The target was a BCAM0308 family protein from Stutzerimonas kunmingensis.

Target sequence: MIDASNAEEAICPACQRIAEDVSAGTIRLRGAFVKAHADELSGLIRNTEEKEKAEHPLERLMAISDEPDGLRVTTTGLHLARRIGHALEAAYDGDLKIHYDGEEYYVDVLWQRD

Starting nanobody, numbered sequentially along the chain: DVQLQESGGGSVQAGGSLTLSCTASGLISNNYLTGWYRQAPGKERELIATILTEDWTSYKDSVQGRFIITRDNTGDNTKSTVTLQMNRLKPEDTAVYYCNTRELGGPKNTWGQGTRVTVSS

Here is the predicted structure of the unmutated complex.
């Protein structure tokens, strides 16, 4: 099937990022609440991916990793990262900061809750 | 778990065709993004064709309309073959071609060892 999305010069950008292990989104969950509820939070994160990929098939989780102060999540696209951040805030409050860089096509999400 | 073996490389004159095959030791499902890369001498490796499903493929502009990626899971359920049909080959297509398959949302990322394609003018 020919991709009618009219690439000028490039293959699918999400495909390229996946191929190179370059995430477009990073979410860091920090604080005592995160360490105490890691399994529950991982479940929310994966459910959020399920909803997002139904609409945008290449918005996927790349990794969920334990860190000494919480969890680190990487995604293939910006939208899933932002959606995860908002889902965390909506479900558990806490402090949410989102930094979007349109020129570099990435987003950093920090969610903190003690 | 999935291992990849490429075949089909060789030498061909410009205008000719070659078929590359990437045989996996397991099923490549719709949860895997599979692609063909190539690396010409002195150049960076580049992704040129990808497949996620029979209906979802994408190509680099330089190969669009000349190369066709397909996946065959219909034979033995324990194996998959991803094929790159290369038509109207040009000297600029000369490279080592690599097959890669990557699990989306999981840790698996597997490369083949590469197959050389030489296109003579």
């Amino acid at each position: 099937m020919i991709d009618a999305s009219n690439a000028e010069e490039a293959i699918c950008p999400a495909c390229q990022r996946i191929a190179e292990d370059v995430s477009a989104g990073t979410i860091r969950l920090r604080g005592a609440f995160v360490k105490a509820h890691a399994d529950e939070l991982s479940g929310l994160i994966r459910n959020t991916e399920e909803k997002e990929k139904a609409e945008h098939p290449l918005e996927r989780l790349m990794a969920i990793s334990d860190e000494p102060d919480g969890l680190r999540v990487t995604t293939t696209g910006l939208h899933l990262a932002r959606r995860i951040g908002h889902a965390l805030e909506a479900a558990y409050d806490g402090d949410l900061k989102i930094h979007y860089d349109g020129e570099e096509y990435y987003v950093d999400v920090l969610w903190q809750r003690d | 778990d999935v291992q990849l073996q490429e075949s089909g490389g060789g030498s061909v004159q410009a205008g000719g065709s070659l078929t590359l095959s990437c045989t996996a030791s397991g099923l490549i499902s719709n949860n895997y993004l599979t692609g063909w890369y190539r690396q010409a001498p002195g150049k960076e490796r580049e992704l040129i064709a990808t497949i996620l499903t029979e209906d979802w493929t994408s190509y680099k502009d330089s190969v669009q309309g000349r190369f066709i990626i397909t996946r065959d899971n219909t034979g033995d359920n324990t194996k998959s073959t991803v094929t790159l049909q290369m038509n109207r080959l040009k000297p600029e297509d000369t490279a080592v071609y690599y097959c890669n398959t990557r699990e989306l949302g999981g840790p698996k990322n597997t490369w083949g060892q590469g197959t050389r394609v030489t296109v003579s003018s």

Every structure and effect described here comes from computational prediction, not measurement.

The first design changed the binder's asparagine 31 to lysine in CDR1, tyrosine 59 to isoleucine in CDR2 and arginine 102 to asparagine in CDR3. The starting nanobody could not be placed reliably on the target, so the old contacts were unknown. Predicted binding deteriorated. The variant had no dependable placement either, and the starting sequence remained the working design.

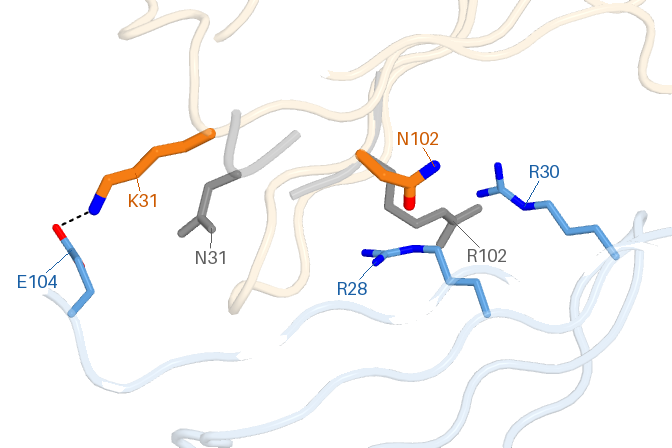
Asparagine 31 to lysine and arginine 102 to asparagine near target Arg28, Arg30 and Glu104, with old side chains gray, new ones orange and target residues blue. Dashes in these pictures mark polar contacts in a single prediction; some don't hold up in repeat predictions, and the text doesn't count them.

Next came leucine 33 to asparagine in CDR1, threonine 50 to alanine in CDR2 and leucine 104 to valine in CDR3, again with no known contacts. The predicted call was worse. With the binding mode still uncertain, there was no structural explanation, and the mutations were dropped.

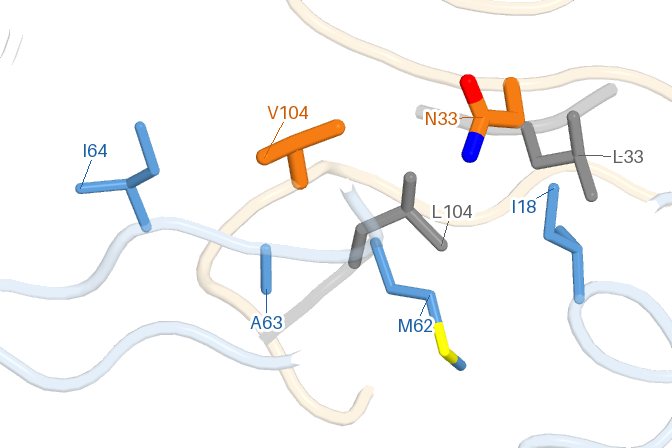
Leucine 33 to asparagine and leucine 104 to valine, with target Ile18, Met62, Ala63 and Ile64.

The binder was then altered by asparagine 31 to aspartate alone, its partners still unknown. Its modelled grip tightened, and this became the working design. A credible complex now appeared, with Asp31 forming salt bridges to target Lys53 and Arg60. A negative charge beside these basic residues probably helped anchor CDR1.

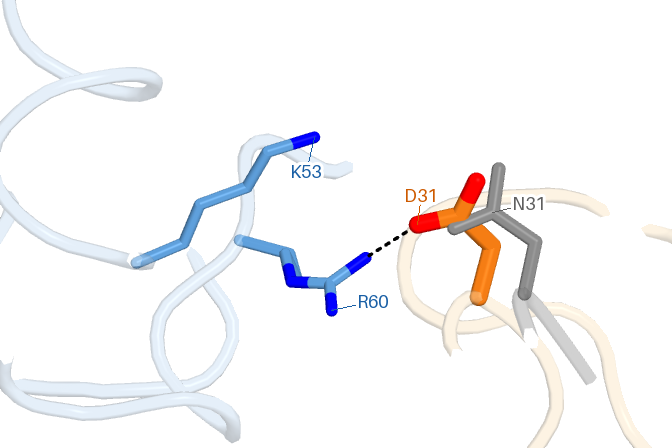
Asparagine 31 to aspartate, with target Lys53 and Arg60.

Arginine 102 to lysine followed. The arginine had rested against target Ile18 and Asp21, hydrogen bonding to the backbone of the former and pairing with the charge of the latter. The mutation strengthened the predicted interaction and was kept. Lys102 retained the packing and salt bridge with Asp21 but gave up the hydrogen bond, so the contacts did not explain the gain.

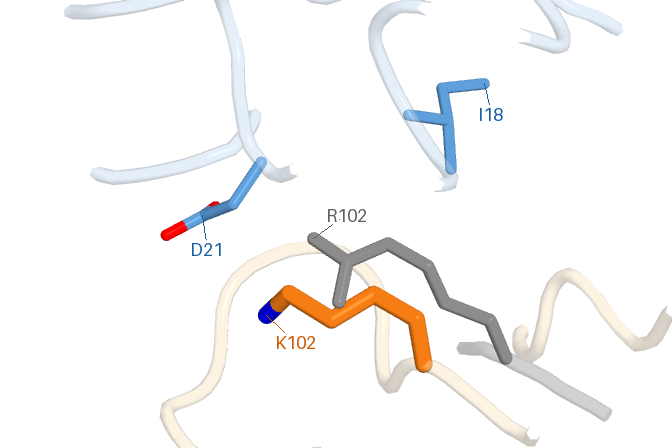
Arginine 102 to lysine, with target Ile18 and Asp21.

Glycine 105 to leucine changed a CDR3 residue that had grazed target Leu61 and Met62. When it was introduced into the working design, predicted binding weakened sharply, and it was discarded. The binder no longer had a clear position. There may have been no room for a side chain, or the loop may have needed glycine's backbone freedom.

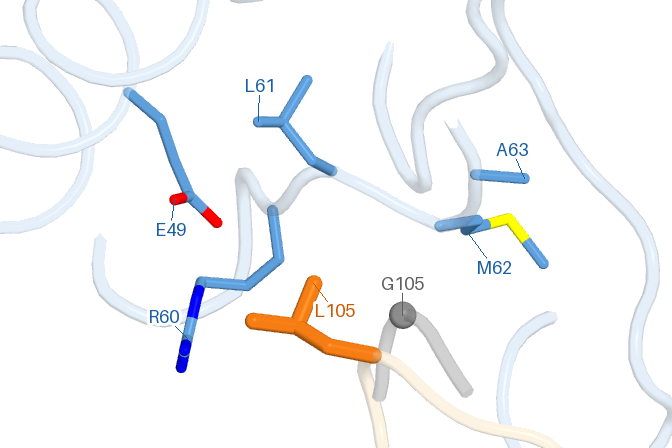
Glycine 105 to leucine, with target Glu49, Arg60, Leu61, Met62 and Ala63.

Another design combined aspartate 31 to asparagine, serine 58 to isoleucine in CDR2 and glycine 106 to serine in CDR3. Asp31 had paired with target Arg60, while Ser58 brushed Ile11, Cys12 and Cys15, and Gly106 brushed Met62. Predicted binding deteriorated greatly, and the set was rejected. The complex became uncertain. Losing the charge was a plausible cause, though any of the mutations could have contributed.

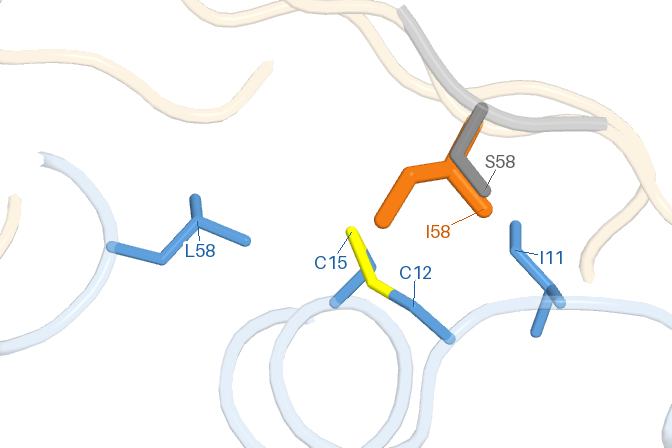
Serine 58 to isoleucine, overlaid on the earlier complex with target Ile11, Cys12, Cys15 and Leu58.

Asparagine 30 to threonine in CDR1 came with tyrosine 59 to asparagine and leucine 104 to glycine. The backbone of Asn30 had hydrogen bonded to target Arg60, Tyr59 had skimmed Ala10 and Ile11, and Leu104 had lain against Ile18 and Arg60. The computed verdict was much worse, and none was kept. No trustworthy arrangement emerged. Removing the leucine's nonpolar bulk could have cost packing, but it was not tested separately.

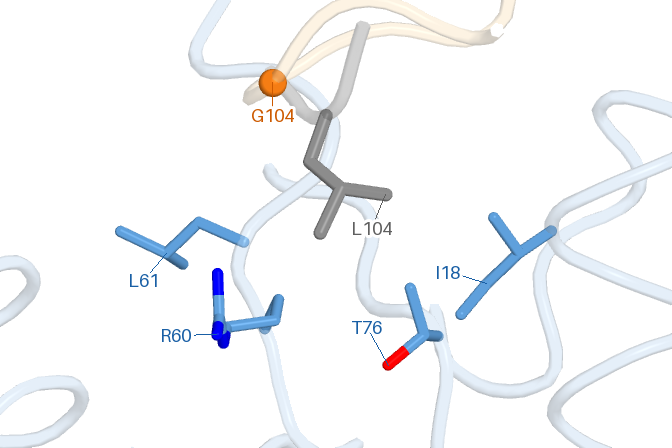
Leucine 104 to glycine, overlaid on the earlier complex with target Ile18, Arg60, Leu61 and Thr76.

CDR2 was then altered by leucine 52 to isoleucine, threonine 57 to asparagine and serine 58 to alanine. Leu52 had sat against target Leu58, Thr57 had no consistent partner, and Ser58 only brushed Ile11, Cys12 and Cys15. The modelled grip tightened greatly, making this the working design.

Ile52 now reached target Pro57 as well as Leu58, Ala58 settled against Ile11, and Asn57 remained without a partner. Elsewhere, binder Trp56 gained contact with Pro57, Asp31 again paired with Lys53, and Leu33 came away from Ile18. CDR2 seemed to fit the nonpolar surface more snugly, although this design could not apportion the credit.

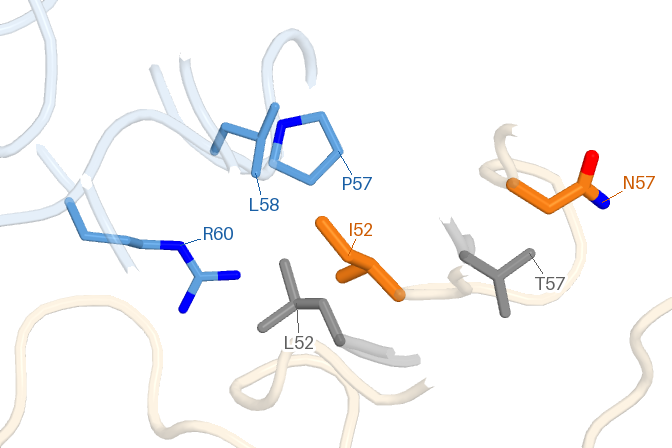
Leucine 52 to isoleucine and threonine 57 to asparagine, with target Pro57, Leu58 and Arg60.

Aspartate 31 to asparagine was next combined with leucine 33 to isoleucine and glycine 106 to alanine. Asp31 had bridged to target Lys53 and Arg60, Leu33 had leaned on Cys15, and Gly106 had just reached Asp21. Together the mutations greatly weakened the predicted interaction and were dropped. The binder's placement became unreliable, as in every design with asparagine at 31, though the other mutations might also have mattered.

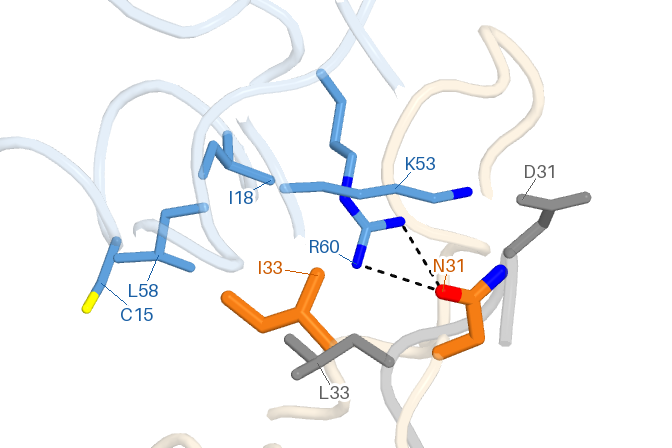
Leucine 33 to isoleucine and aspartate 31 to asparagine, with target Cys15, Ile18, Lys53, Leu58 and Arg60.

Asparagine 30 to leucine changed a residue whose contact was a backbone hydrogen bond to target Arg60. With this in the working design, predicted binding was much weaker, so Asn30 stayed. The complex could not be modelled with confidence. Since leucine has the same backbone groups, the asparagine side chain may have been supporting the shape of CDR1.

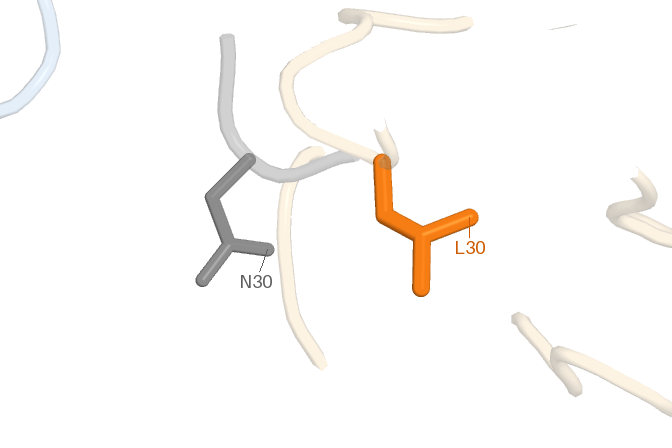
Asparagine 30 to leucine, overlaid on the earlier complex with no target residue close enough to draw.

Alanine 58 to serine restored the original residue where alanine had nestled against target Ile11. Predicted binding deteriorated, and alanine was retained. Ser58 made only glancing contact with Ile11 and Cys12, suggesting that a hydroxyl suited this nonpolar spot less well. This reversal indicated that Ala58 accounted for at least part of the earlier CDR2 gain.

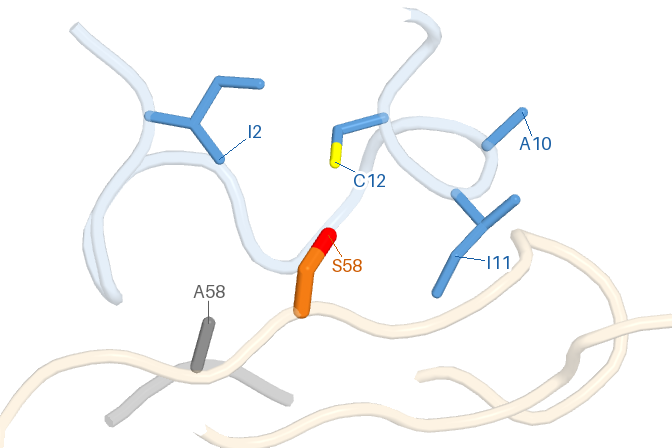
Alanine 58 to serine, with target Ile2, Ala10, Ile11 and Cys12.

Glutamate 54 to aspartate and tryptophan 56 to phenylalanine in CDR2 were joined by asparagine 109 to glycine in CDR3. Glu54 had no lasting contact, Trp56 had covered target Cys12, Pro57 and Leu58, and Asn109 had grazed Ala19. The predicted call was far worse, and the set was discarded. No clear binding mode survived. The smaller ring was a reasonable suspect, since tryptophan had made the most substantial contacts of those replaced.

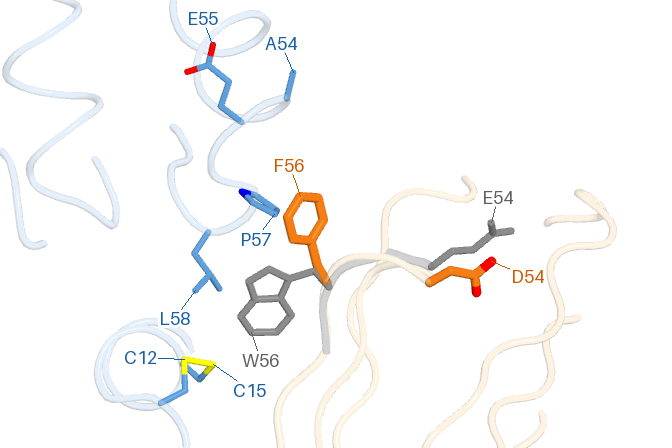
Tryptophan 56 to phenylalanine and glutamate 54 to aspartate, overlaid on the earlier complex with target residues including Cys12, Pro57 and Leu58.

The binder was next altered by glycine 106 to serine alone, at a position in faint contact with target Asp21. Its modelled grip loosened greatly, and Gly106 stayed. Serine kept the same faint contact. Binder Leu33 and Thr50 gained packing with Ile18 and Cys15 respectively, while Ile52 lost Pro57. These shifts did not readily explain so large a drop, though restricting the CDR3 backbone may have changed how the binder sat.

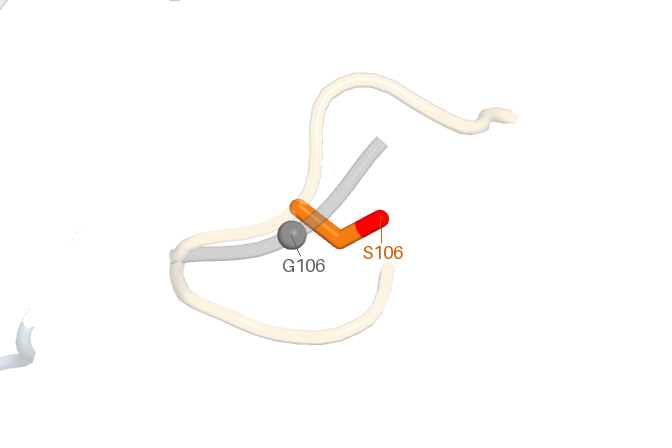
Glycine 106 to serine, with no target residue close enough to draw.

Tryptophan 56 to phenylalanine was then combined with alanine 58 to serine and, in CDR3, lysine 108 to aspartate. Trp56 had spanned target Cys12, Pro57 and Leu58, Ala58 had met Ile11, and Lys108 had no regular partner. The combination markedly weakened the predicted interaction and was rejected.

Phe56 held only target Leu58, and Ile52 also lost Pro57. Ser58 lay against Ile11 and hydrogen bonded to the backbone of Cys12, while Asp108 found no partner. The new bond apparently could not offset the reduced nonpolar coverage, although no mutation could be singled out.

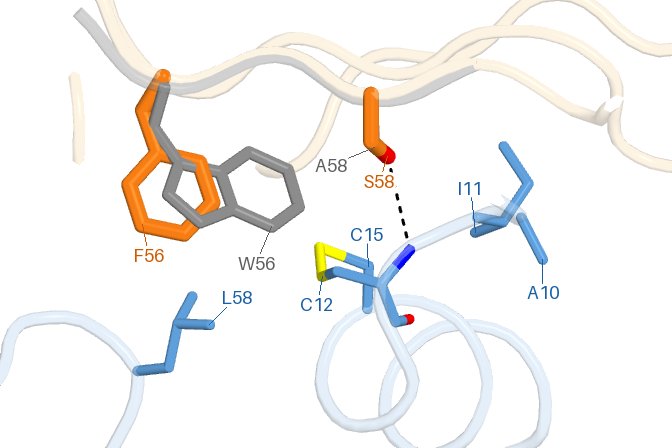
Tryptophan 56 to phenylalanine and alanine 58 to serine, with target Ala10, Ile11, Cys12, Cys15 and Leu58.

Asparagine 30 to threonine, aspartate 31 to valine and glycine 105 to leucine all lay around target Arg60. Asn30 had bonded to it through the backbone, Asp31 had paired with it and Lys53, and Gly105 had skirted it along with Leu61, Met62 and Thr76. Introduced together, they left predicted binding much weaker and were dropped. The placement was again uncertain. Valine could not form salt bridges, and Leu105 had already been costly alone.

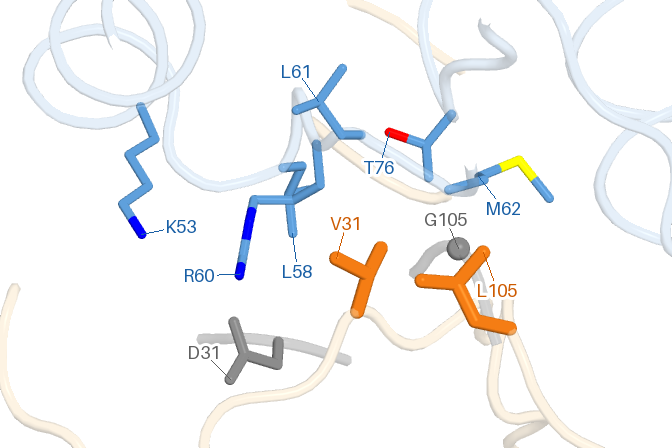
Glycine 105 to leucine and aspartate 31 to valine, with target residues including Lys53, Arg60, Leu61 and Met62.

Tyrosine 59 to aspartate replaced a ring that had only lightly touched target Ile11. Predicted binding deteriorated severely, so Tyr59 stayed. Asp59 made no persistent contact, and the binder shifted on the target. So slight a contact hardly explained the loss, and the tyrosine may instead have been supporting the binder's own structure.

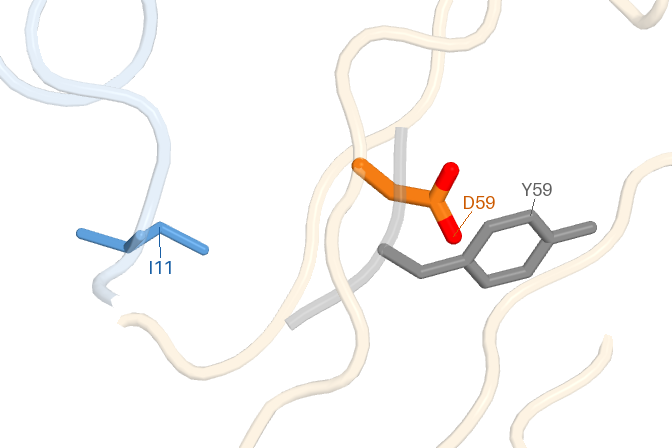
Tyrosine 59 to aspartate, with target Ile11.

Isoleucine 52 to valine came with tyrosine 59 to phenylalanine and glycine 105 to glutamate. Ile52 had pressed against target Pro57 and Leu58, Tyr59 had grazed Ile11, and Gly105 had bordered Arg60, Leu61, Met62 and Thr76. The computed verdict was far worse, and none was kept. No convincing complex formed. The result fitted a need for glycine at 105, though valine's shorter reach or the missing tyrosine hydroxyl could also have mattered.

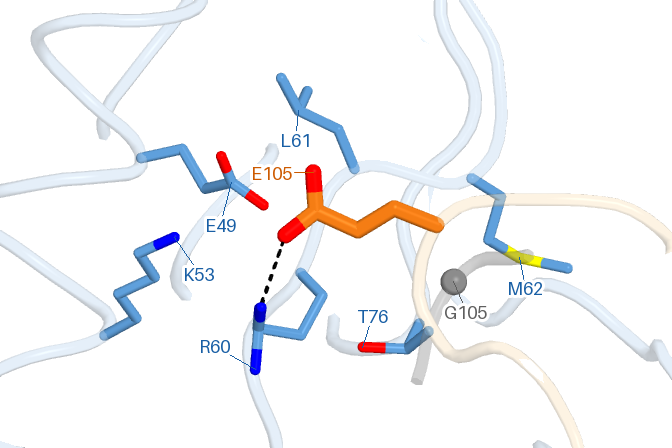
Glycine 105 to glutamate, with target residues including Glu49, Lys53, Arg60 and Met62.

The binder was altered by leucine 33 to tyrosine, alanine 58 to isoleucine and lysine 102 to arginine. Leu33 had contacted target Cys15, Ala58 had contacted Ile11, and Lys102 had rested on Ile18 while pairing with Asp21. The modelled grip loosened greatly, and the mutations were discarded. The binder lost its defined position, perhaps because the larger side chains crowded the interface.

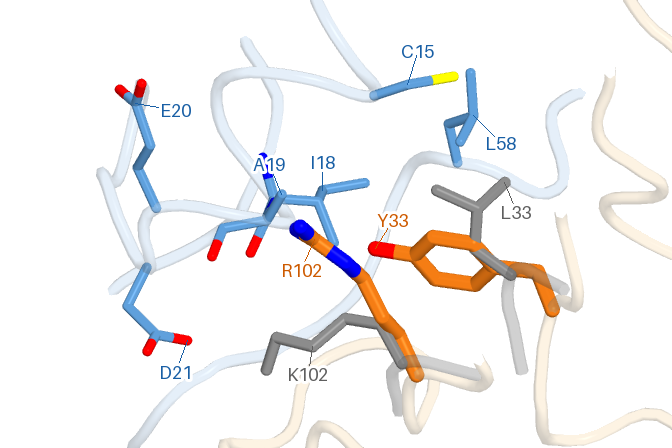
Leucine 33 to tyrosine and lysine 102 to arginine, overlaid on the earlier complex with target residues including Cys15, Ile18 and Asp21.

Leucine 33 to threonine changed only the residue lying against target Cys15. It greatly weakened the predicted interaction and was not kept. No reliable placement remained. The fit probably depended on leucine's particular shape as well as its nonpolar character, since designs containing asparagine, isoleucine or tyrosine here also fared worse, albeit alongside other mutations.

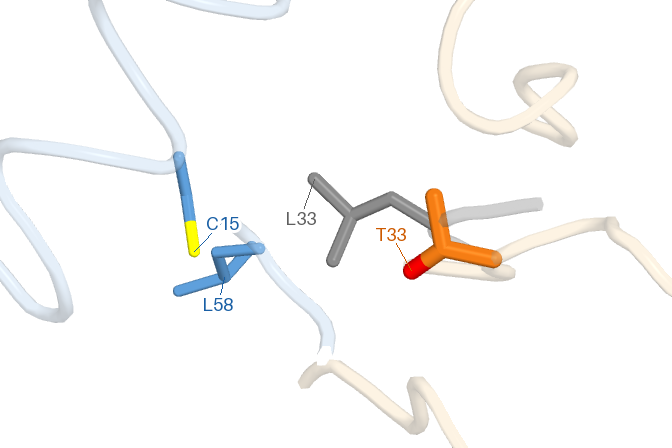
Leucine 33 to threonine, overlaid on the earlier complex with target Cys15 and Leu58.

The best design overall carried asparagine 31 to aspartate, leucine 52 to isoleucine, threonine 57 to asparagine, serine 58 to alanine and arginine 102 to lysine. It was predicted to bind far better than the start, with moderate confidence in the modelled interface.

Final sequence: DVQLQESGGGSVQAGGSLTLSCTASGLISNDYLTGWYRQAPGKERELIATIITEDWNAYKDSVQGRFIITRDNTGDNTKSTVTLQMNRLKPEDTAVYYCNTKELGGPKNTWGQGTRVTVSS

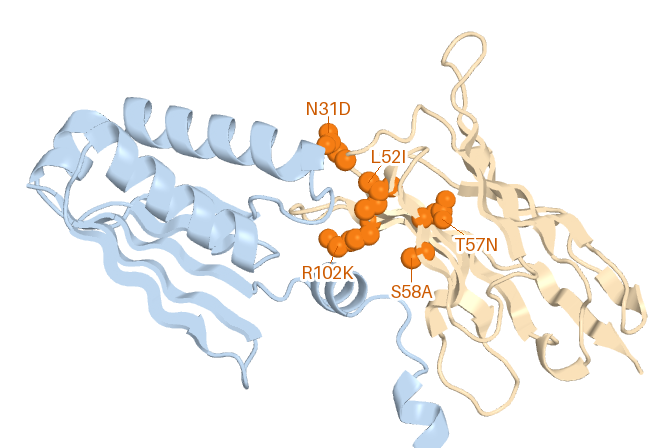
The final complex, with the target pale blue, the binder pale orange and side chains that differ from the start as orange spheres.

Against this target, the predictions favored closely fitted nonpolar packing together with complementary charges. The binder's Ile52 and large Trp56 ring covered target Pro57 and Leu58, with Trp56 also reaching Cys12. Binder Leu47, Thr50 and a small, nonpolar Ala58 met Ile11, while Leu33 sat on Cys15 and Leu104 on Ile18 and Arg60. For charge, the predictions favored aspartate at binder position 31, facing Lys53 and Arg60, and lysine over arginine at 102, facing Asp21. Framework Lys60 also paired with target Glu9, although binder Glu46 sat near that same negative charge, and neither position was varied.

The predictions argued against removing the charge at binder position 31, putting polar residues at 33 or 58, or adding side chains to Gly105 and Gly106. Shrinking Trp56 or Leu104 also looked unfavorable, though only in combined designs. They favored keeping Asn30 and Tyr59 too, since replacing either was very costly even though their side chains did little directly at the interface.